# Nanobody design against a Debaryomycetaceae Sm domain-containing protein

Target sequence: MTGLSPESLISAQMHVTITDCRNFDGILTAIDPFGNLLLSETYEISKDKFDDSKVHQRKIGLVSIPRSTIKSIKVDKRTHERIFKS

Starting nanobody (numbered sequentially along the chain): EVQLQASGGGFVQPGGSLRLSCAASGYTISNHPIGWFRQAPGKEREFVSAISGGGGTTTYYADSVKGRFTISRDNSKNTVYLQMNSLRAEDTATYYCAPALFEDIPIIPDDDDYWGQGTQVTVSS

A model of the two together, with the target as the first chain:
Amino acid sequence: MTGLSPESLISAQMHVTITDCRNFDGILTAIDPFGNLLLSETYEISKDKFDDSKVHQRKIGLVSIPRSTIKSIKVDKRTHERIFKS
Amino acid sequence: EVQLQASGGGFVQPGGSLRLSCAASGYTISNHPIGWFRQAPGKEREFVSAISGGGGTTTYYADSVKGRFTISRDNSKNTVYLQMNSLRAEDTATYYCAPALFEDIPIIPDDDDYWGQGTQVTVSS
């Protein structure tokens, strides 16, 4: 059961944080009925093993993120306002 | 501007009760799901409870709070409440409210201060 209108999120650039603190930055292409997110043009963001001030981006392309792993989603302020102003 | 403000925290003895409020401005809470999340010092933010949008009354609870906490919505006051009963030391945390995707995933703006103030709940004898 979804509690949000996901059409407002389709095509948004989003930052998805999952369990184990991994992060993905990509474009939401679809949400399936179970809440899994399909992201395109996706990069995995991770910290350098030896220097916490450095980050690495790894191009993944198309990825499906299981709902059960998702801790939070960030979108830019304009997108956030558009989703929730109605 | 969409704003959600949590309030109602305080100091309480184990077994006591508190009611938290999440007041919305620029946002109509009846249309969208709202969740409560908490973060204890040194721990990650975790899901507590959520209430559905779209005029629905479906509620969700983390296993650790089921039977003790009750979430509700008062549309006339544009406010979501979290009634917390039978409080335990483990409930000590800063409590935040946010719009939720599905029941337990916060959708937040890309703004470092979004989680800033919260409302502190301290349960101690």

All structures and binding outcomes here came from computational prediction, not from measurement.

## Ile108 to Thr and Pro109 to Val

This candidate ranked worse than the starting design, which remained the running best. In the binder's CDR3, Thr108 kept the backbone hydrogen bonds to target Ile73 and Val75 but lost isoleucine's packing against Lys74. Val109, like the proline, lay against target Lys77 and His80. Lost packing or a looser loop may have been responsible.

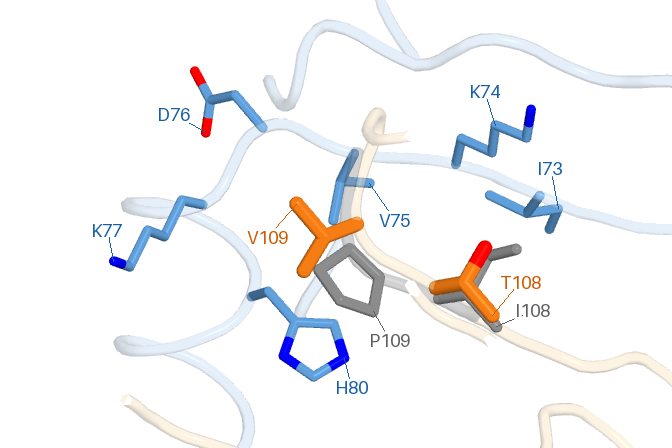
Ile108 to Thr and Pro109 to Val (old side chains gray, new orange), with target Ile73, Lys74, Val75, Lys77 and His80 in blue. Dashes in these pictures mark polar contacts in a single prediction; some don't hold up in repeat predictions, and the text doesn't count them.

## Phe102 to Leu and Ile108 to Thr

The predicted effect was positive, and both changes entered the running best. Leu102 in CDR3 retained contact with target Gly35 and Arg67 and added a backbone hydrogen bond to Arg67. Thr108 again lost the Lys74 contact, while binder Ile107 gained target Leu9 and Ile73. Since Thr108 appeared in both candidates, the different outcomes pointed to the changes paired with it.

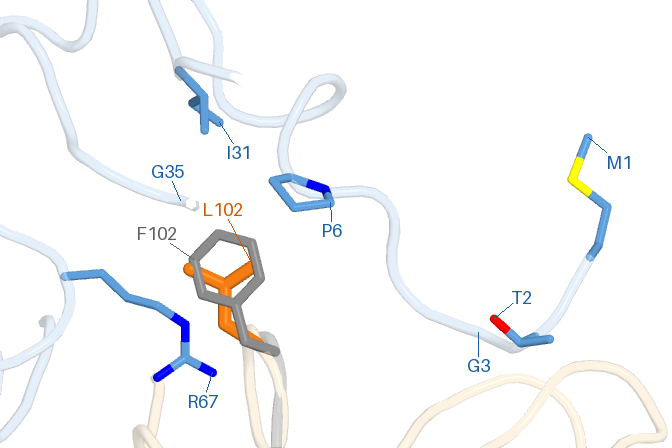
Phe102 to Leu, with target Pro6, Gly35 and Arg67.

## Gly54 to Trp, Asp104 to Tyr and Asp110 to Arg

This candidate ranked far worse and was dropped. It could not be placed reliably on the target, so its contacts were unknown. Previously, Gly54 in CDR2 had grazed the target's N-terminus, while in CDR3 Asp104 had formed a salt bridge with target Arg67 and Asp110 a backbone hydrogen bond with Val75. Removing acidic groups near a lysine- and arginine-bearing surface may have contributed.

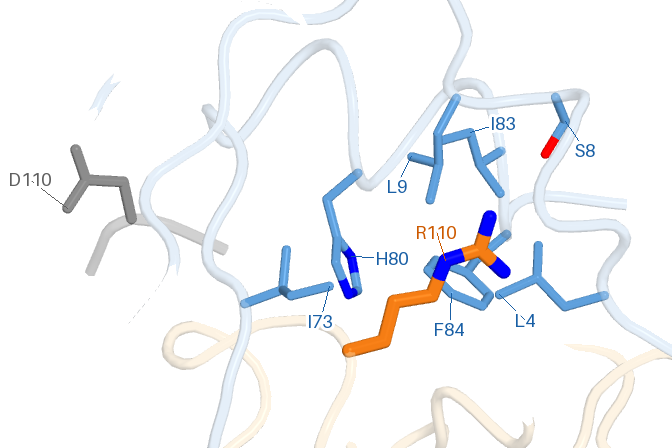
Asp110 to Arg, with the variant laid onto the earlier design's pose and target Ile73, His80 and Phe84 drawn.

## Gly26 to Thr and Ser52 to Gly

These changes were predicted to be harmless but brought no gain, and were not kept. Position 26 in CDR1 only brushed target Lys85 with either residue, and Gly52 in CDR2 lost a marginal contact with target Thr2. A salt bridge between binder Glu1 and target Lys77 also disappeared, apparently at little cost.

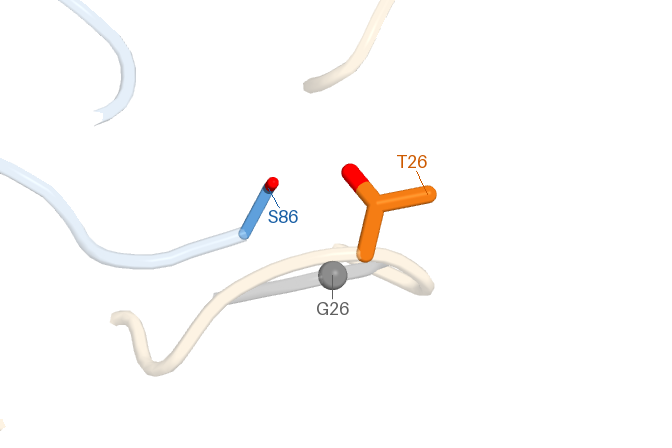
Gly26 to Thr, with target Ser86.

## Pro106 to Arg and Thr108 to Val

The predicted effect was strongly negative, and the running best stood. No dependable binding geometry emerged. Binder Pro106 had rested against target Ser72, and the backbones of 106 and 108 had hydrogen-bonded to the target strand at Ile73 and Val75. A long, charged arginine in place of rigid proline may have upset this pairing.

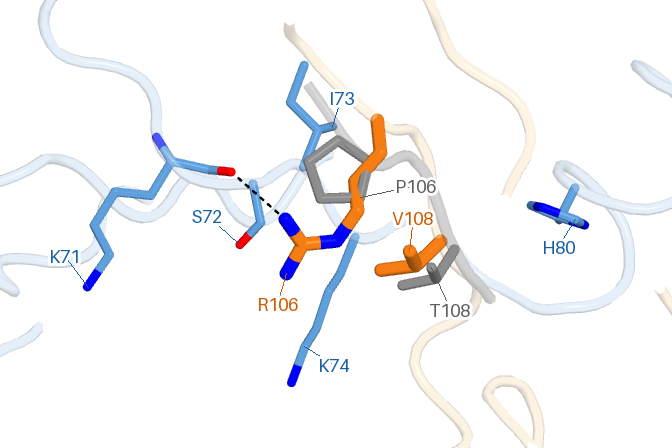
Pro106 to Arg and Thr108 to Val, with target Lys71, Ser72, Ile73 and Lys74.

## Ile105 to Val and Ile107 to Val

Predicted to bind better, this candidate became the running best. Val105 preserved the contacts with target Ile70, Ser72 and Ile73. Val107 kept target Ile73 and gained Leu4, giving up Leu9, Phe84 and a backbone hydrogen bond to His80. Elsewhere, binder Val2, His32 and Leu101 gained target Phe84, Gly3 and Ser5, respectively, while Pro33 lost Gly3 and Leu102 lost Gly35. Shorter, still β-branched side chains may have let CDR3 settle more comfortably against the strand.

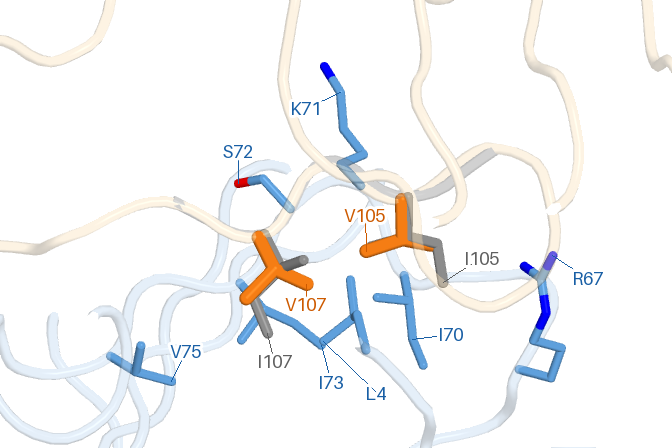
Ile105 to Val and Ile107 to Val, with target Leu4, Ile70, Ser72 and Ile73.

## Ile29 to Leu and Asp104 to Asn

The ranking hardly moved, and neither change was carried forward. Position 29 in CDR1 went from no consistent contact to a glancing one with target Phe84. Asn104 replaced the salt bridge to target Arg67 with a hydrogen bond, suggesting that a neutral polar partner could suffice.

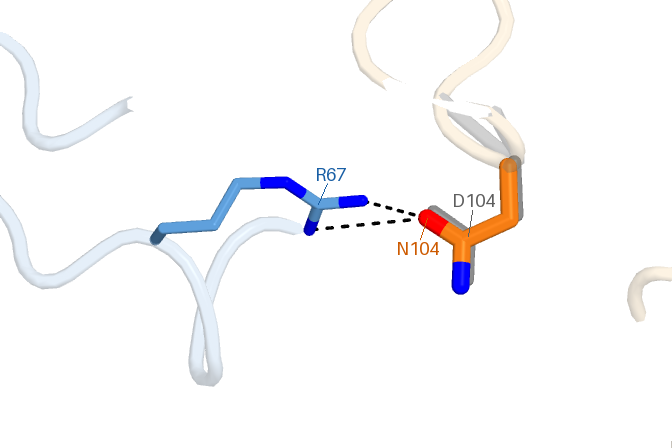
Asp104 to Asn, with target Arg67.

## Leu102 to Ile and Asp111 to Glu

This pair was predicted to be very harmful and was discarded. The local contacts did not explain why: Ile102 kept target Arg67 and added Gly35, and the longer Glu111 in CDR3 formed a salt bridge with target Lys77. However, the recently gained contacts of binder Val2, His32 and Leu101 vanished, so the fit may have suffered elsewhere.

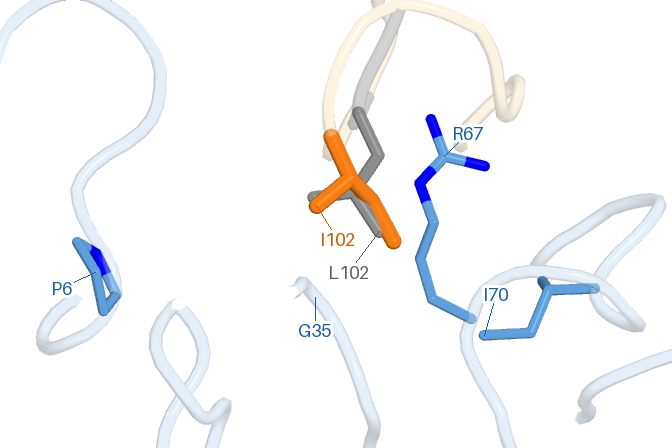
Leu102 to Ile, with target Pro6, Gly35, Arg67 and Ile70.

## Tyr27 to Phe and Pro106 to Ala

The candidate was predicted to bind worse and was set aside. Phe27 in CDR1 lay against target Phe84 as tyrosine had. Ala106 kept the backbone hydrogen bond to target Ile73 but no longer touched Ser72, making the loss of proline's ring the likelier cause.

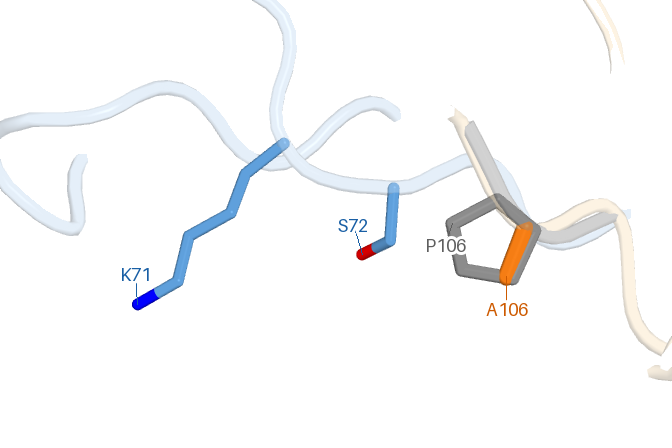
Pro106 to Ala, with target Lys71 and Ser72.

## Asp104 to Tyr and Pro106 to His

This combination ranked far below the running best and was not kept. Its position on the target was too uncertain to assign contacts. Bulky rings had replaced both the binder's acidic partner for target Arg67 and its proline beside target Ser72, and either could have disrupted the fit.

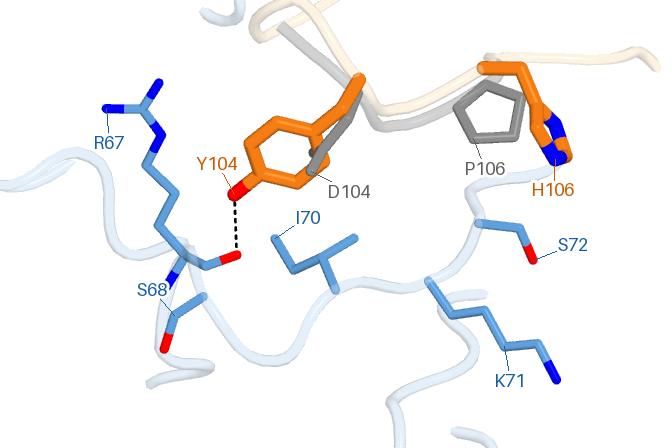
Asp104 to Tyr and Pro106 to His, with target Arg67, Ile70, Lys71 and Ser72.

## Leu101 to Trp, Asp104 to Tyr and Pro106 to Val

Predicted binding was much worse, so the running best was unchanged. Leu101 in CDR3 had covered target Leu4, Ser5 and Pro6; tryptophan kept Leu4 and reached Leu9, Leu28, Ile31, Leu37 and Ile73. Tyr104 traded the Arg67 salt bridge for a hydrogen bond to its backbone, and Val106 only skimmed Ile73. The binder shifted, losing contacts from Tyr27, His32 and Glu44. The deeper hydrophobic reach apparently could not offset these losses.

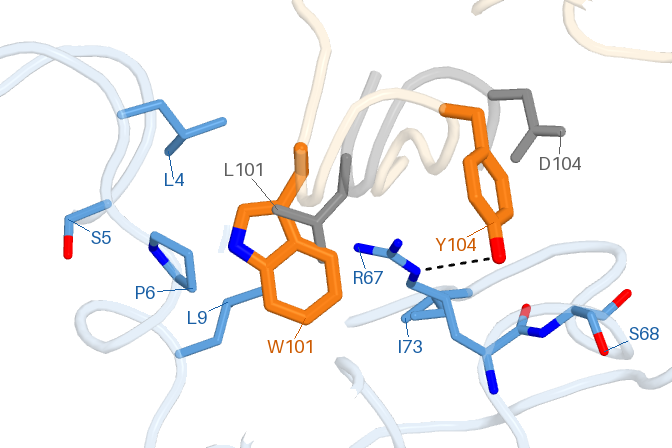
Leu101 to Trp and Asp104 to Tyr, with target Leu4, Pro6, Leu9, Arg67 and Ile73.

## Asn31 to Asp, Leu101 to Ile and Leu102 to Phe

This candidate ranked better, and all three changes joined the running best. Asp31 in CDR1 stayed marginal to the target's N-terminus, and Ile101 kept target Leu4, Ser5 and Pro6. The restored Phe102 held the backbone hydrogen bond to target Arg67 and extended its packing to Pro6, Gly35 and Leu37. Binder His32 gained target Ile83, and Val107 gained Leu9. The ring's wider hydrophobic coverage was a plausible contributor, though it was not tested alone.

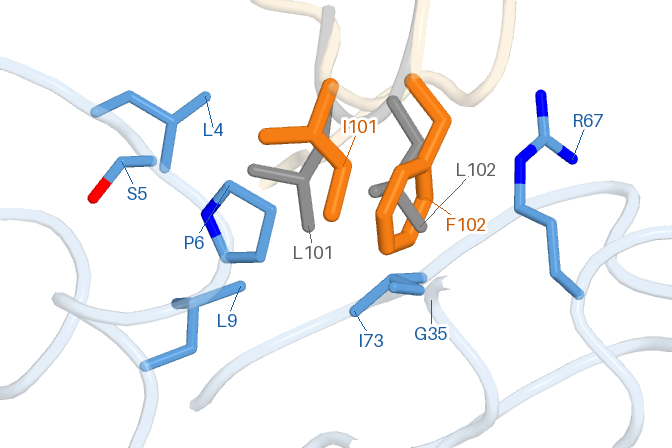
Leu101 to Ile and Leu102 to Phe, with target Leu4, Ser5, Pro6, Gly35 and Arg67.

## Ile101 to Val and Asp104 to Pro

A large negative effect was predicted, and the pair was dropped. Val101 kept the same target partners, but Pro104 lost the salt bridge to target Arg67, and binder Phe102 lost its hydrogen bond to that residue. Binder Glu103 took over the salt bridge, which suggested that backbone distortion by proline mattered more than charge.

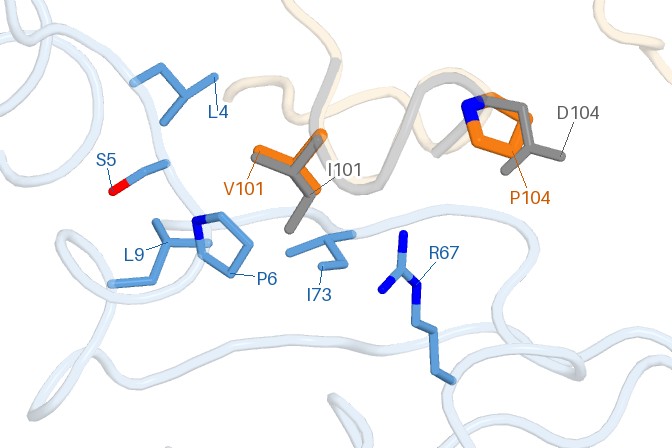
Ile101 to Val and Asp104 to Pro, with target Leu4, Ser5, Pro6 and Arg67.

## His32 to Tyr, Pro106 to Ser and Pro109 to Leu

These changes ranked far worse and were not adopted. Tyr32 in CDR1 hydrogen-bonded to the backbone of target Ile83 and Phe84 instead of Leu4. Ser106 lost target Ser72, and Leu109 added Lys77 to its His80 contact. Binder Val107 also came away from target Leu9 and Ile73, perhaps because CDR3 was less constrained without its prolines.

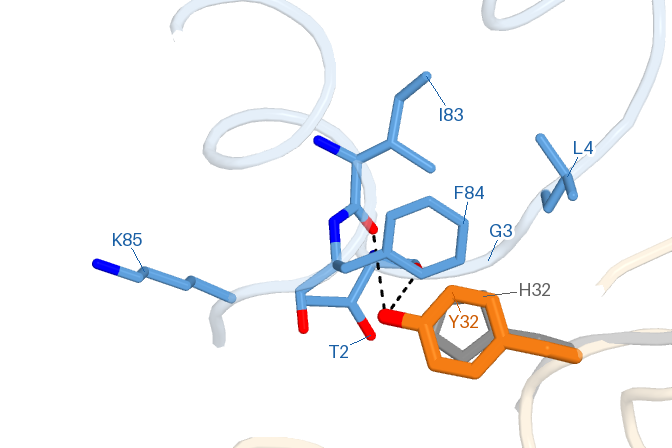
His32 to Tyr, with target Gly3, Leu4, Ile83 and Phe84.

## Asp31 to Glu and His32 to Leu

The predicted effect was negative, leaving the running best in place. Glu31 gained a backbone hydrogen bond with target Leu4. Leu32, unable to hydrogen-bond through its side chain, lost histidine's bond to Leu4 and its contacts with Gly3 and Ile83, keeping only Phe84. This probably weakened CDR1's link between the target's two ends.

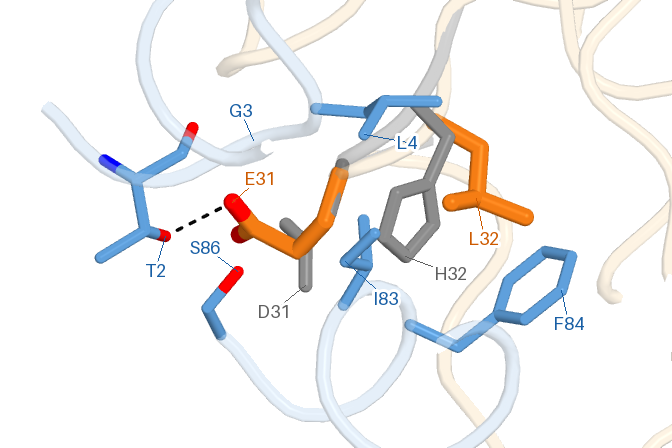
Asp31 to Glu and His32 to Leu, with target Gly3, Leu4, Ile83 and Phe84.

## Phe102 to Tyr and Val107 to Ile

This candidate was predicted to bind worse and was not kept. Tyr102 added a hydrogen bond to the backbone of target Gly35 and exchanged Pro6 for Ile70. Ile107 exchanged target Leu4 for Phe84 and a backbone hydrogen bond to His80. Binder His32 lost target Gly3, Leu4 and Ile83, which may have outweighed the new bonds.

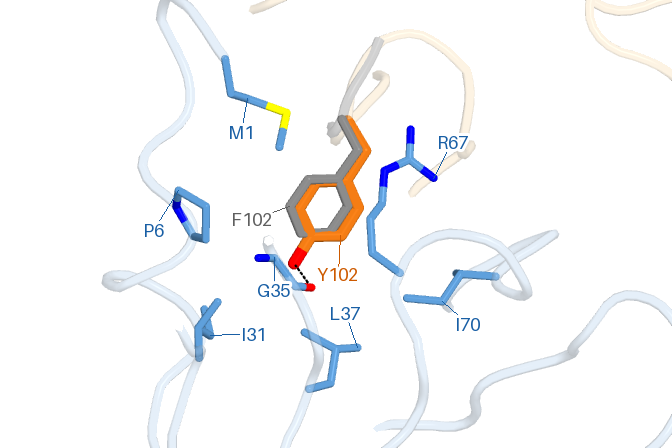
Phe102 to Tyr, with target Pro6, Gly35, Leu37, Arg67 and Ile70.

## Tyr27 to Asp and Asp31 to Leu

Predicted binding was essentially unchanged, and the running best was retained. Asp27 lost tyrosine's contact with target Phe84, while Leu31 picked up target Met1. Either these CDR1 positions mattered little or their effects cancelled.

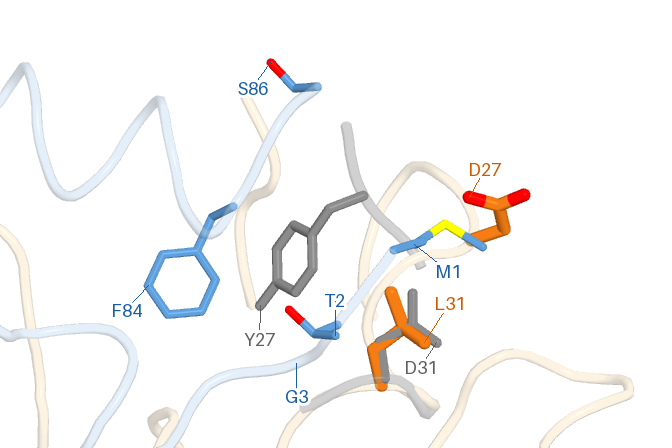
Tyr27 to Asp and Asp31 to Leu, with target Met1, Gly3 and Phe84.

## Pro99 to Val and Asp110 to Asn

The pair was predicted to be harmful and was left out. In CDR3, Val99 still touched target Phe84, and Asn110 kept the backbone hydrogen bond to target Val75. The cost may have been indirect, as binder His32 lost target Gly3, Leu4 and Ile83 and bonded to the Phe84 backbone instead.

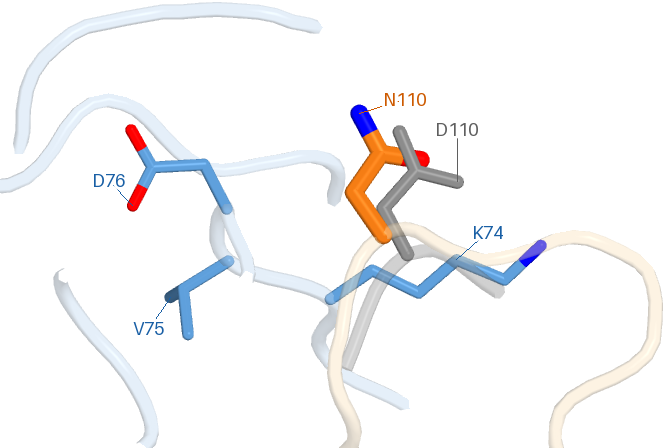
Asp110 to Asn, with target Lys74, Val75 and Asp76.

## Final design

The overall best carried Asn31 to Asp, Leu101 to Ile, Ile105 to Val, Ile107 to Val and Ile108 to Thr, with Phe102 restored. It ranked far better than the start, and its interface was predicted with confidence.

Final sequence: EVQLQASGGGFVQPGGSLRLSCAASGYTISDHPIGWFRQAPGKEREFVSAISGGGGTTTYYADSVKGRFTISRDNSKNTVYLQMNSLRAEDTATYYCAPAIFEDVPVTPDDDDYWGQGTQVTVSS

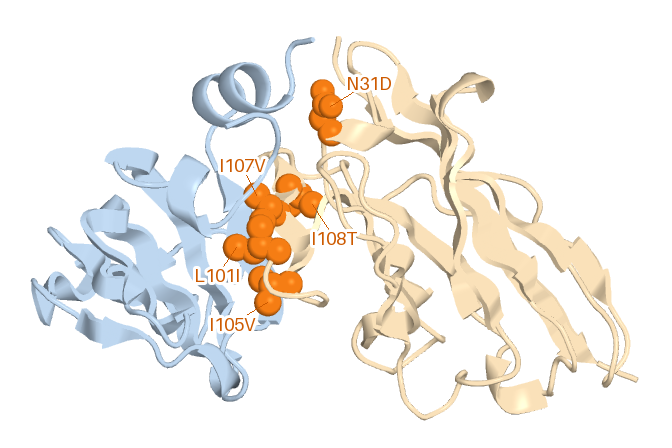
The final complex, with the target pale blue, the binder pale orange and side chains differing from the start as orange spheres.

## What the target wants from a binder

The predictions favored a CDR3 whose backbone at 106, 108 and 110 paired with target Ile73 and Val75, with compact valines at 105 and 107. They also favored an aliphatic residue at 101 over target Leu4 to Pro6, phenylalanine at 102 against Pro6, Gly35, Leu37 and Arg67, and a small acidic or polar residue at 104 facing Arg67. Outside CDR3, His32 linked the target's two ends and framework Glu44 paired with target Lys71, whereas binder positions 26, 27, 29, 31 and 52 appeared tolerant.

The predictions disfavored replacing binder Pro106, Pro109, Pro99, His32 or Asp110, and placing tyrosine or proline at 104. Because changes came in groups, these were inferences, best supported for Pro106. Extra local contacts did not help the ranking when they came with losses at the target's N-terminal segment.